The target is the cell division protein FtsN from Enterobacteriaceae.

Target sequence: MEEAPKTTAEKKDDRSWMIQCGSFKGAEQAETVRAQLAFEGFASHITTNNGWNRVVIGPLKGKESANEMITRLKMAGHANCIRLAARG

Starting antibody Fv, with its heavy chain (HC) and light chain (LC) each numbered sequentially: VH: EVQLVQSGAEVKKPGESLKISCKGSGYTFTKYLIGWVRQMPGKGLEWMGIISIELSETRYSPSFQGQVTISADKSITTAYLQWSSLKASDTAMYYCARESEKVNGGFEHWGQGTLVTVSS VL: DIVMTQTPLSSPVTLGQPASISCRSSQSLLNLNGISSLYWLQQRPGQPPRLLIYEASNRFSGVPDRFSGSGAGTDFTLKISRVEAEDVGVYYCMQALGKTYTFGGGTKVEIK

Structure prediction before any mutation:
């Protein structure tokens, strides 16, 4: 069963979203993933927290932009990326 | 009701071209990915590739890259699988299936299949 | 490619008795949320496959509760608590984490 899409009056989701495409203890491993993504046309950066190096794309404005990026990453072979709401 | 209706069975000779179809209905066609799966007689399932209708982008299994073309026509809500030159080894059942973001990579709806027979 | 190995190849079972099907992947199927990208499909004789279990353990809509999935990472199990005549068919595991989605070789469930 498919729900009909809402075609009127829904508010845009203006929240910022991040997409995480890896989390590694080794900074070199994270850099390898970042470089591969860059070679494929995906800009990303590495954040480090509690000894974990995360490869992150964003911020992306709105849930639709984040969903499109997830689909683009999946189509490029990166199905292990997840959408996260941005933290301030 | 979500439906994927595939074109009818085909009997072809080696070297002929073929394009089979998968028409989606009961949902917003561009919102979902369509995958193609081969099942050779008496064998298991093989993923051939997937198309994002929204992005007009395809990804193929390495085993099928360059062997088939996956495409779609948004205006008639139809996905296609095509060969430029069939081989006897292409004899198989071919399924289309809809991937949903809800099941994150699972194929939740399947077409009825199209039997392709290639023989001299 | 991630190799999916299913056992047994054939599972003849007496009606009303349980069946258990194993699937092992050559690599971990855990995504970054700790969710295994592992799916179970049923193919009844002469029919297309249908989705039974998604993300290792979640029953898809309309699937009877006698079907259950378990496991994480590399080792997964599909159980049928009481096999019914309509459960005859071939069961496949599938992974959707890698660049190429891959299936196990299938397990035929039949009534003896």
């Amino acid at each position: 069963m498919e729900e009909a899409p809402k075609t009127t009056a829904e508010k845009k989701d203006d929240r910022s979203w991040m997409i995480q495409c890896g989390s590694f203890k080794g900074a070199e491993q994270a850099e390898t993933v970042r470089a591969q993504l860059a070679f494929e046309g995906f800009a990303s950066h590495i954040t480090t927290n509690n000894g974990w190096n995360r490869v992150v794309i964003g911020p992306l404005k709105g849930k639709e932009s984040a969903n499109e990026m997830i689909t683009r990453l999946k189509m490029a072979g990166h199905a292990n990326c997840i959408r996260l709401a941005a933290r301030g | 009701e979500v439906q994927l209706v595939q074109s009818g069975a085909e009997v072809k000779k080696p070297g002929e071209s073929l394009k089979i179809s998968c028409k989606g209905s009961g949902y917003t066609f561009t919102k979902y990915l369509i995958g193609w799966v081969r099942q050779m007689p008496g064998k298991g399932l093989e993923w051939m590739g997937i198309i994002s209708i929204e992005l007009s982008e395809t990804r193929y299994s390495p085993s099928f890259q360059g062997q088939v073309t996956i495409s779609a026509d948004k205006s008639i809500t139809t996905a296609y699988l095509q060969w430029s030159s069939l081989k006897a080894s292409d004899t198989a059942m071919y399924y289309c299936a809809r991937e949903s973001e809800k099941v994150n990579g699972g194929f939740e709806h399947w077409g009825q299949g199209t039997l392709v027979t290639v023989s001299s | 490619d991630i190799v999916m190995t299913q056992t047994p190849l054939s599972s003849p079972v007496t009606l009303g008795q349980p069946a258990s099907i194993s699937c092992r992947s050559s690599q971990s199927l855990l995504n970054l949320n700790g969710i295994s990208s592992l799916y179970w499909l049923q193919q009844r004789p002469g029919q297309p496959p249908r989705l039974l279990i998604y993300e290792a353990s979640n029953r898809f809509s309309g699937v009877p509760d006698r079907f259950s999935g378990s496991g994480a990472g590399t080792d997964f199990t599909l159980k049928i608590s009481r096999v019914e005549a309509e459960d005859v068919g071939v069961y496949y595991c599938m992974q959707a984490l890698g660049k190429t989605y891959t299936f196990g070789g299938g397990t035929k469930v039949e009534i003896k």

Every structure and effect described here comes from computational prediction, and none from measurement.

The first design carries HC I51M/S52T, in CDR-H2, and ranks far worse than the start. HC S52 originally rests against target M75, which HC I51 only grazes. The edited binder has no reliable pose, so its contacts cannot explain the loss, though there may be little room for threonine's extra methyl group. The starting sequence remains the working design.

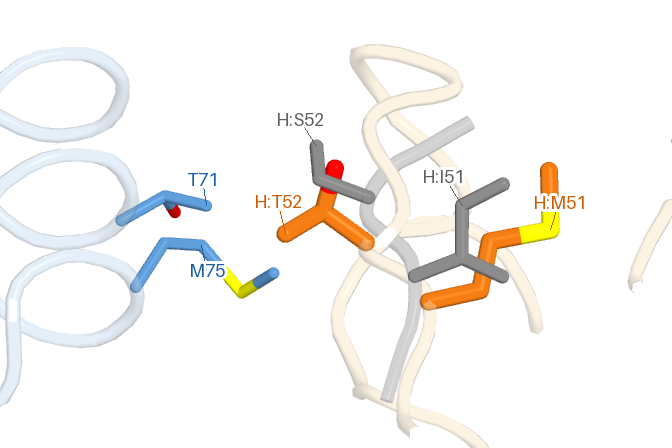
HC I51M/S52T near target T71 and M75, with old side chains in gray, new ones in orange and target residues in blue. In every panel, a dashed line is a polar contact in that particular model; the text goes by what most predictions agree on, which may be fewer bonds.

HC S56G/G105L leaves the ranking essentially unchanged. Neither position, in CDR-H2 and CDR-H3 respectively, holds a steady target contact before or after. HC E101 picks up a contact with target T71, to no clear benefit, and the edits are not kept.

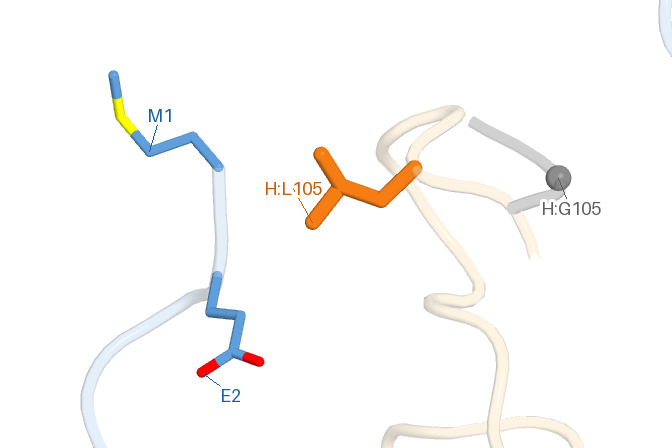
HC G105L with target M1 and E2, the old binder superimposed on the new pose.

HC K31I/K102E brings a predicted gain. Neither lysine has a steady partner, but in the shifted pose HC I31, in CDR-H1, lies against target E64 and E68 and hydrogen-bonds through its backbone to target T71. HC E102, in CDR-H3, forms a salt bridge with target K63. HC T28 and Y32 also engage this target helix, while HC L55 loses some contact with it. Both the new packing and the complementary charge plausibly help, and this becomes the working design.

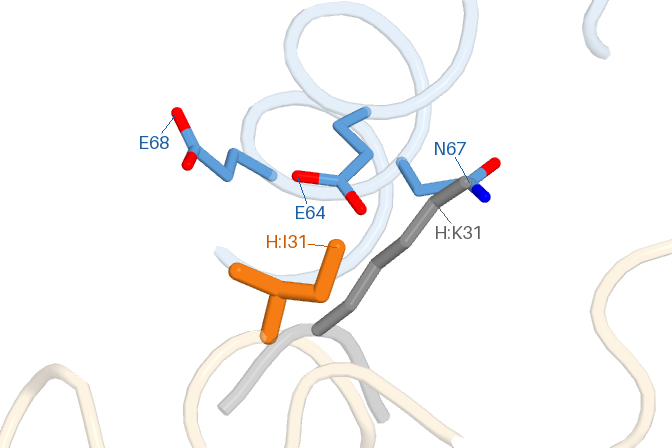
HC K31I with target E64, N67 and E68, the old binder superimposed on the new pose.

With HC I50F and LC N33L, the antibody is predicted to bind worse. In the working design, HC I50 touches target M75, while LC N33, in CDR-L1, hydrogen-bonds to the backbone of target Q20, G22 and N80 and to the Q20 side chain. A leucine side chain cannot make these bonds. That is a likely cost, although the new pose is too uncertain to apportion blame. Both edits are dropped.

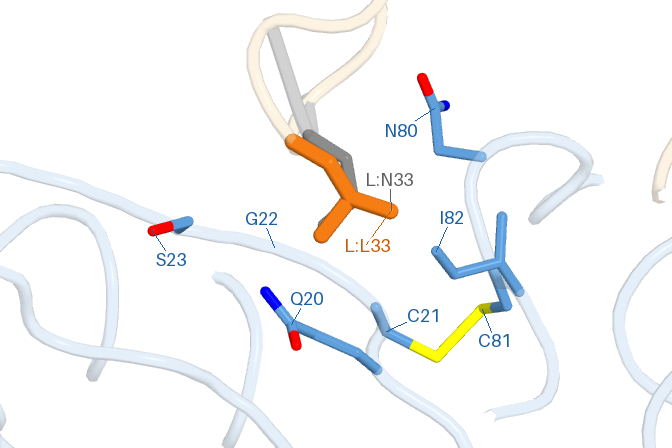
LC N33L among target Q20 to S23 and N80 to I82.

LC L32F/N33G ranks worse. LC L32 pairs its backbone with that of target S23 and leans on target F24. After a shift in pose, LC F32 pairs with target N80 instead and also meets target C21 and G22. LC G33 merely brushes target I82, and HC T28 and I31 lose contacts with the helix. Losing the asparagine's hydrogen bonds again looks costly, and the working design stands.

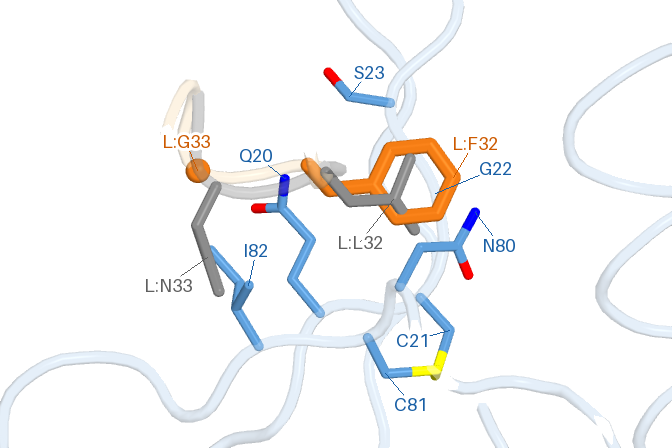
LC L32F/N33G with target Q20 to S23 and N80 to I82, the old binder overlaid on the new pose.

Combining HC E54L with LC N31Y gives a predicted gain. HC E54, in CDR-H2, sits close to the like charge of target E68, whereas leucine packs against that residue, presumably relieving repulsion. LC N31 touches only target N80, while the larger tyrosine also reaches target C21, H78 and C81 and hydrogen-bonds to H78. Although HC T28 and I31 give up some helix contacts, both edits enter the working design.

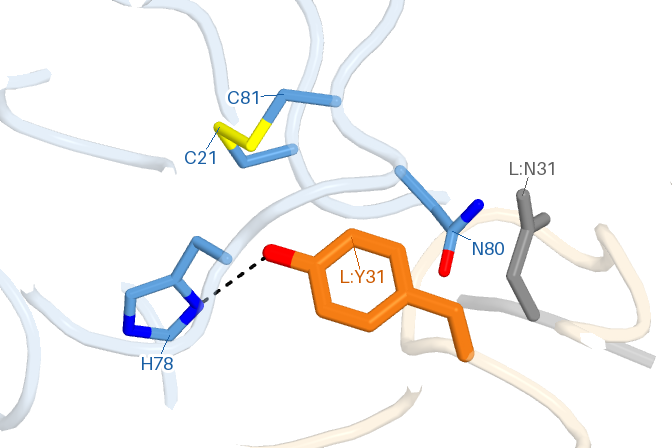
LC N31Y beside target C21, H78, N80 and C81.

The design with HC E57K and LC A96Y is predicted to bind far worse. Both original residues make only marginal contact, HC E57 with target M75 and LC A96, in CDR-L3, with target A79 and N80. No dependable pose emerges to show whether the charge reversal, the added bulk or both are responsible. The pair is set aside.

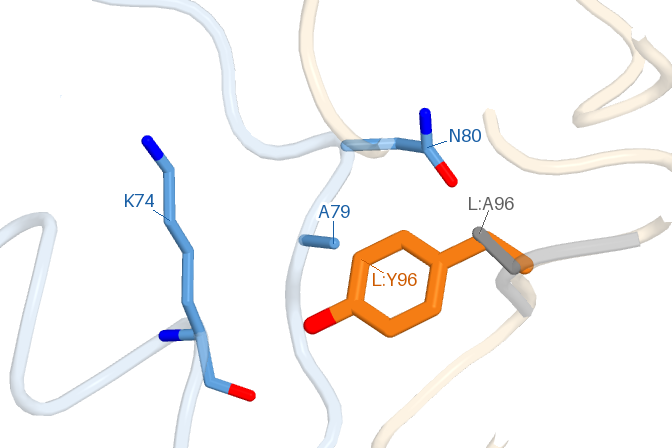
LC A96Y near target K74, A79 and N80, the variant overlaid on the working design's pose.

HC S52T with LC L32E produces a large predicted loss and is discarded. HC S52 contacts target M75, and LC L32 now nestles against target F24 and V33. The variant cannot be placed with confidence, but a carboxylate would be poorly suited to those hydrophobic neighbors. HC S52T also features in the first design's loss, so either edit could be responsible.

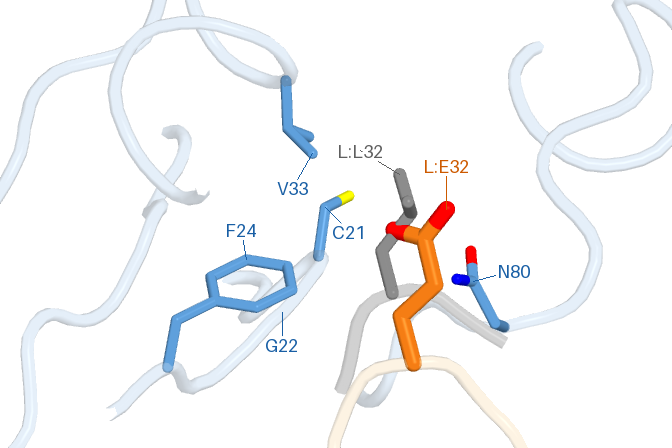
LC L32E with target C21, G22, F24, V33 and N80.

LC I35V/Y39F ranks far worse. LC I35 lies against target N80 and I82, and LC Y39 hydrogen-bonds to target N80. Each edit trims just one small group, a methyl or a hydroxyl, yet no convincing pose survives. This suggests that the fit of CDR-L1 around target N80 is exacting, and both original residues stay.

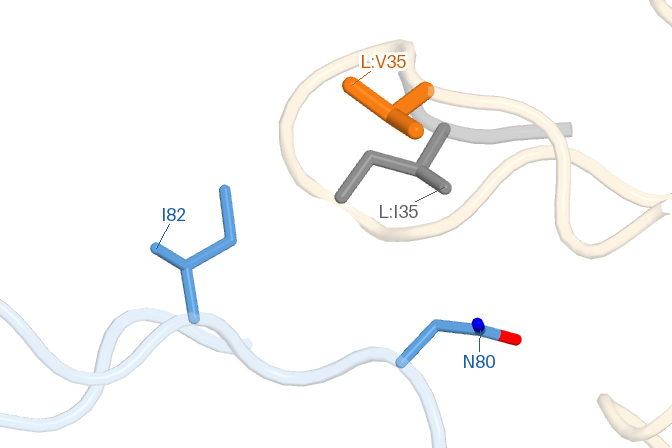
LC I35V beside target N80 and I82, the variant overlaid on the working design's pose.

For HC L33Y with LC G98I, the result is a large predicted loss. HC L33, in CDR-H1, sits against target K74 and M75, and LC G98, in CDR-L3, skims target G77. Both replacements are bigger, so crowding is a reasonable guess, though there is no trustworthy pose to check it against. Neither is kept.

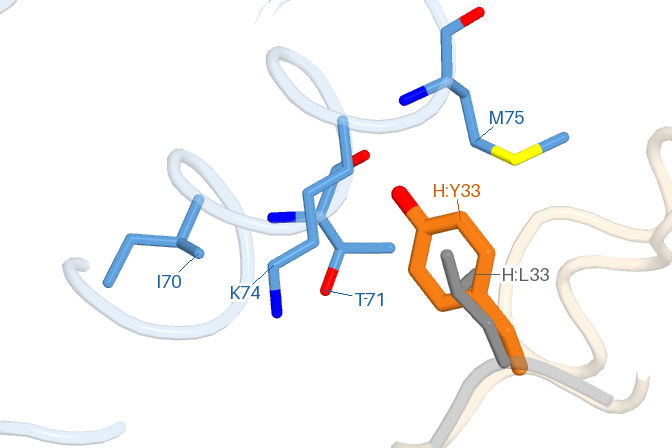
HC L33Y near target I70, T71, K74 and M75, the variant overlaid on the working design's pose.

HC G105N with LC Y31R is predicted to bind far worse. HC N105 adds hydrogen bonds to target K74 and the backbone of target A79, which the glycine scarcely reaches. However, LC R31 lies on target N80 and I82 and gives up the tyrosine's contacts with target C21, H78 and C81. The pose shifts, and LC L32 loses its backbone pairing with target S23. The new bonds apparently do not repay this disruption, so the working design is unchanged.

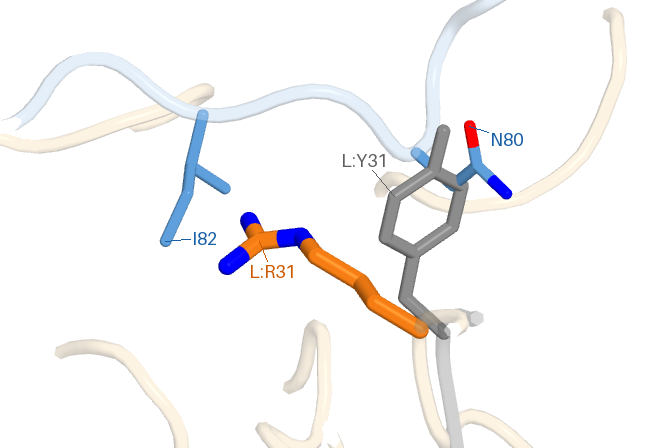
LC Y31R with target N80 and I82, the old binder superimposed on the new pose.

LC Y31R/S37R also ranks far worse and is left behind. It removes both the tyrosine's packing and the serine that hydrogen-bonds to target N80. The new pose is unresolved, but two long, positively charged side chains are probably hard to fit into this closely engaged loop.

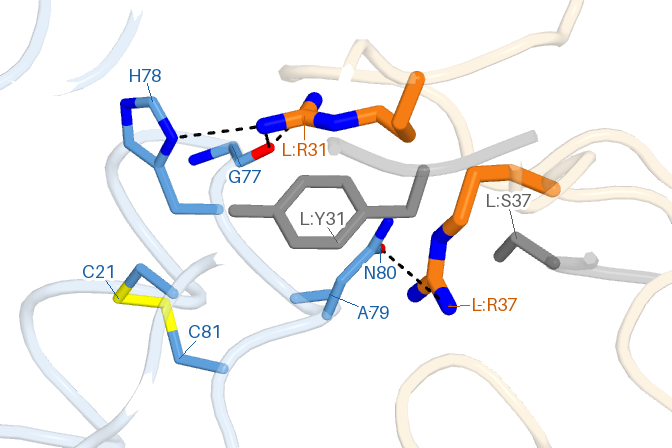
LC Y31R/S37R near target C21 and G77 to C81.

LC E55S/G98H brings a large predicted loss. LC E55, in CDR-L2, only grazes target N80, and serine has no steady contact. LC H98 touches target G77 as lightly as the glycine does. Elsewhere LC I35 loses its contact with target N80 while the HC gains contacts. These modest changes do not explain so large an effect. The edits are not retained.

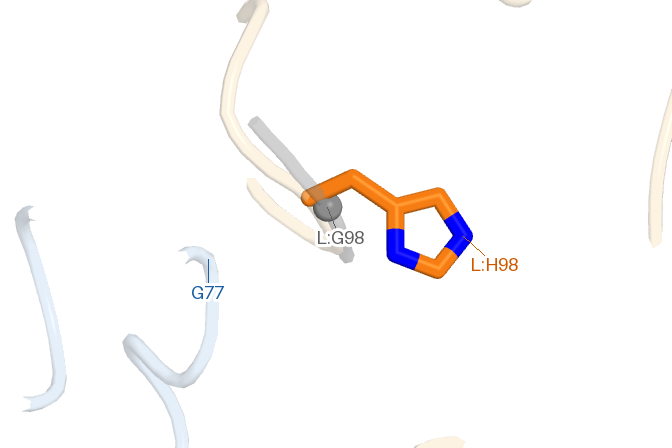
LC G98H beside target G77.

HC L54E/E57L ranks worse. HC L57 gains packing against target R72 and M75, but the restored HC E54 loses the leucine's contact with target E68. The pose moves, separating HC L33 from target K74 and breaking the bond from HC R59 to the backbone of target M75. The result fits the idea that an acid is unwelcome near target E68, without isolating that cause. The working design stays as it is.

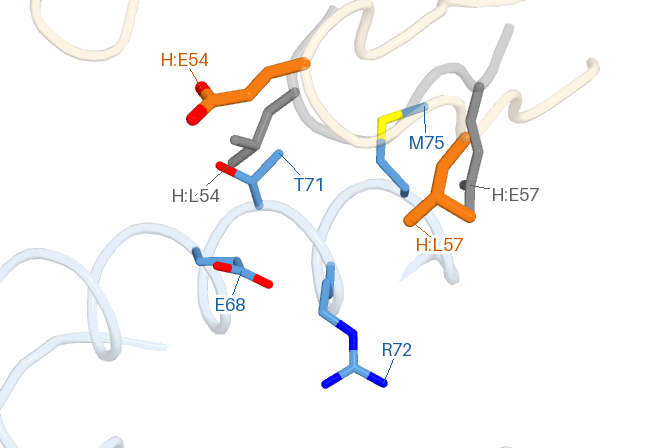
HC L54E/E57L with target E68, T71, R72 and M75.

With LC E55Y/K99D, predicted binding is far worse. Neither new side chain finds a steady partner, whereas LC K99, in CDR-L3, rests on target A76 and LC E55 brushes target N80. In the shifted pose CDR-H3 gains contacts, but HC L33 leaves target K74, and LC Y31 loses its packing on target C21 and its bond to target H78. The cost may lie in this wider rearrangement, and both edits are dropped.

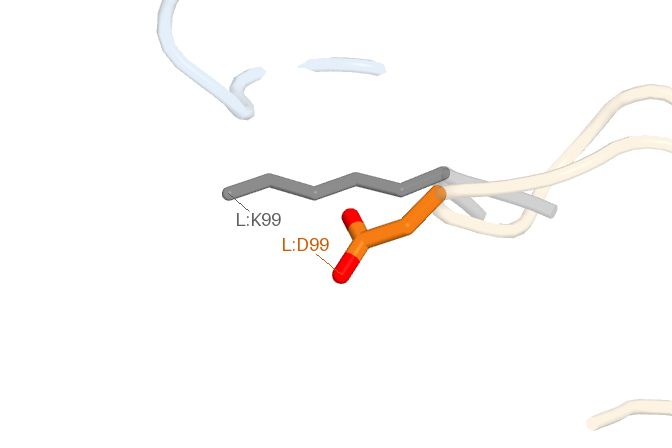
LC K99D, the old binder superimposed on the new pose, with no target residue near enough to draw.

LC Y31N/A96Y is predicted to bind better. Back as asparagine, LC 31 touches only target N80, while LC Y96 turns alanine's glancing contact into packing on target A79 and a backbone hydrogen bond to target N80. HC T28 and I31 recover their helix contacts, though LC L32 parts from target V33. The earlier loss with LC A96Y comes alongside HC K57 and LC Y31, so perhaps the lysine is the problem there, or the two tyrosines compete for space. Both edits join the working design.

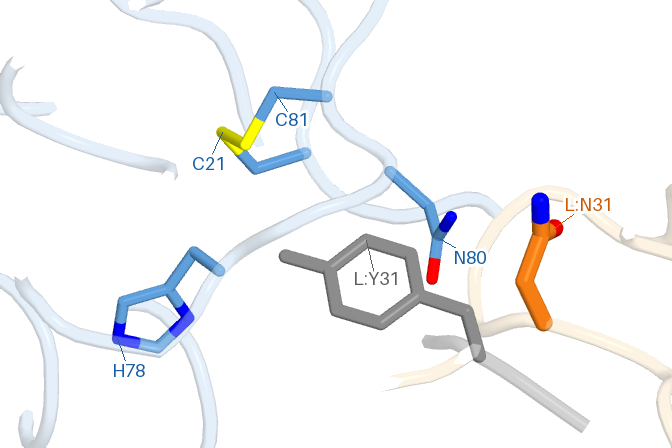
LC Y31N beside target C21, H78, N80 and C81.

This working design is the best overall and ranks far better than the start. It carries HC K31I/E54L/K102E and LC A96Y, with LC 31 back at its original asparagine, and its interface is predicted with confidence.

Final sequence: VH: EVQLVQSGAEVKKPGESLKISCKGSGYTFTIYLIGWVRQMPGKGLEWMGIISILLSETRYSPSFQGQVTISADKSITTAYLQWSSLKASDTAMYYCARESEEVNGGFEHWGQGTLVTVSS VL: DIVMTQTPLSSPVTLGQPASISCRSSQSLLNLNGISSLYWLQQRPGQPPRLLIYEASNRFSGVPDRFSGSGAGTDFTLKISRVEAEDVGVYYCMQYLGKTYTFGGGTKVEIK

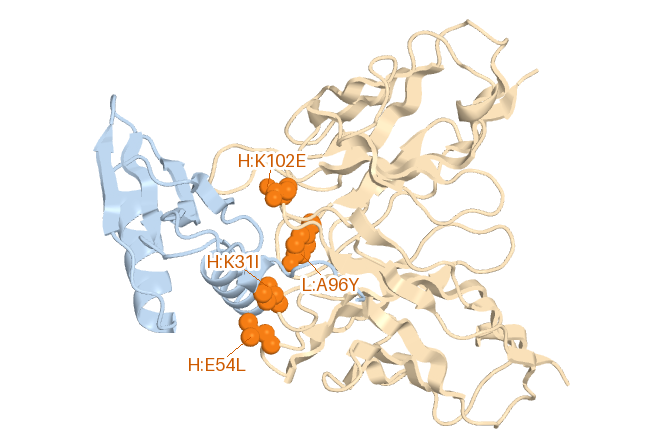
The whole final complex, with the target in pale blue, the binder in pale orange and side chains that differ from the start as orange spheres.

Taken together, the predictions favor a binder that holds two neighboring surfaces of FtsN, although the paired edits make each single-position preference an inference. Along the helical stretch from target K63 to M75, they favor aliphatic side chains at HC 31, 33, 54 and 55, with a small serine at HC 52 beside target M75. Acidic residues suit the places that face positive charge: HC E99 pairs with target K74, and HC E102 with target K63 and R83.

Around target Q20 to F24 and N80, the predictions favor precise hydrogen bonding backed by hydrophobic packing. That means asparagine at LC 33 to bond to the target backbone, leucine at LC 32 against target F24, and LC I35, S37 and Y39 left intact. The best-ranked arrangement puts a tyrosine at LC 96 on target A79, with the smaller asparagine at LC 31.

The predictions argue against an acid at HC 54 or LC 32, arginine at LC 31 or 37, added bulk at HC 33, 50 or 52 or at LC 98, and replacing LC E55 or K99. New contacts alone are not enough, since several designs that gain them while disturbing established ones rank worse.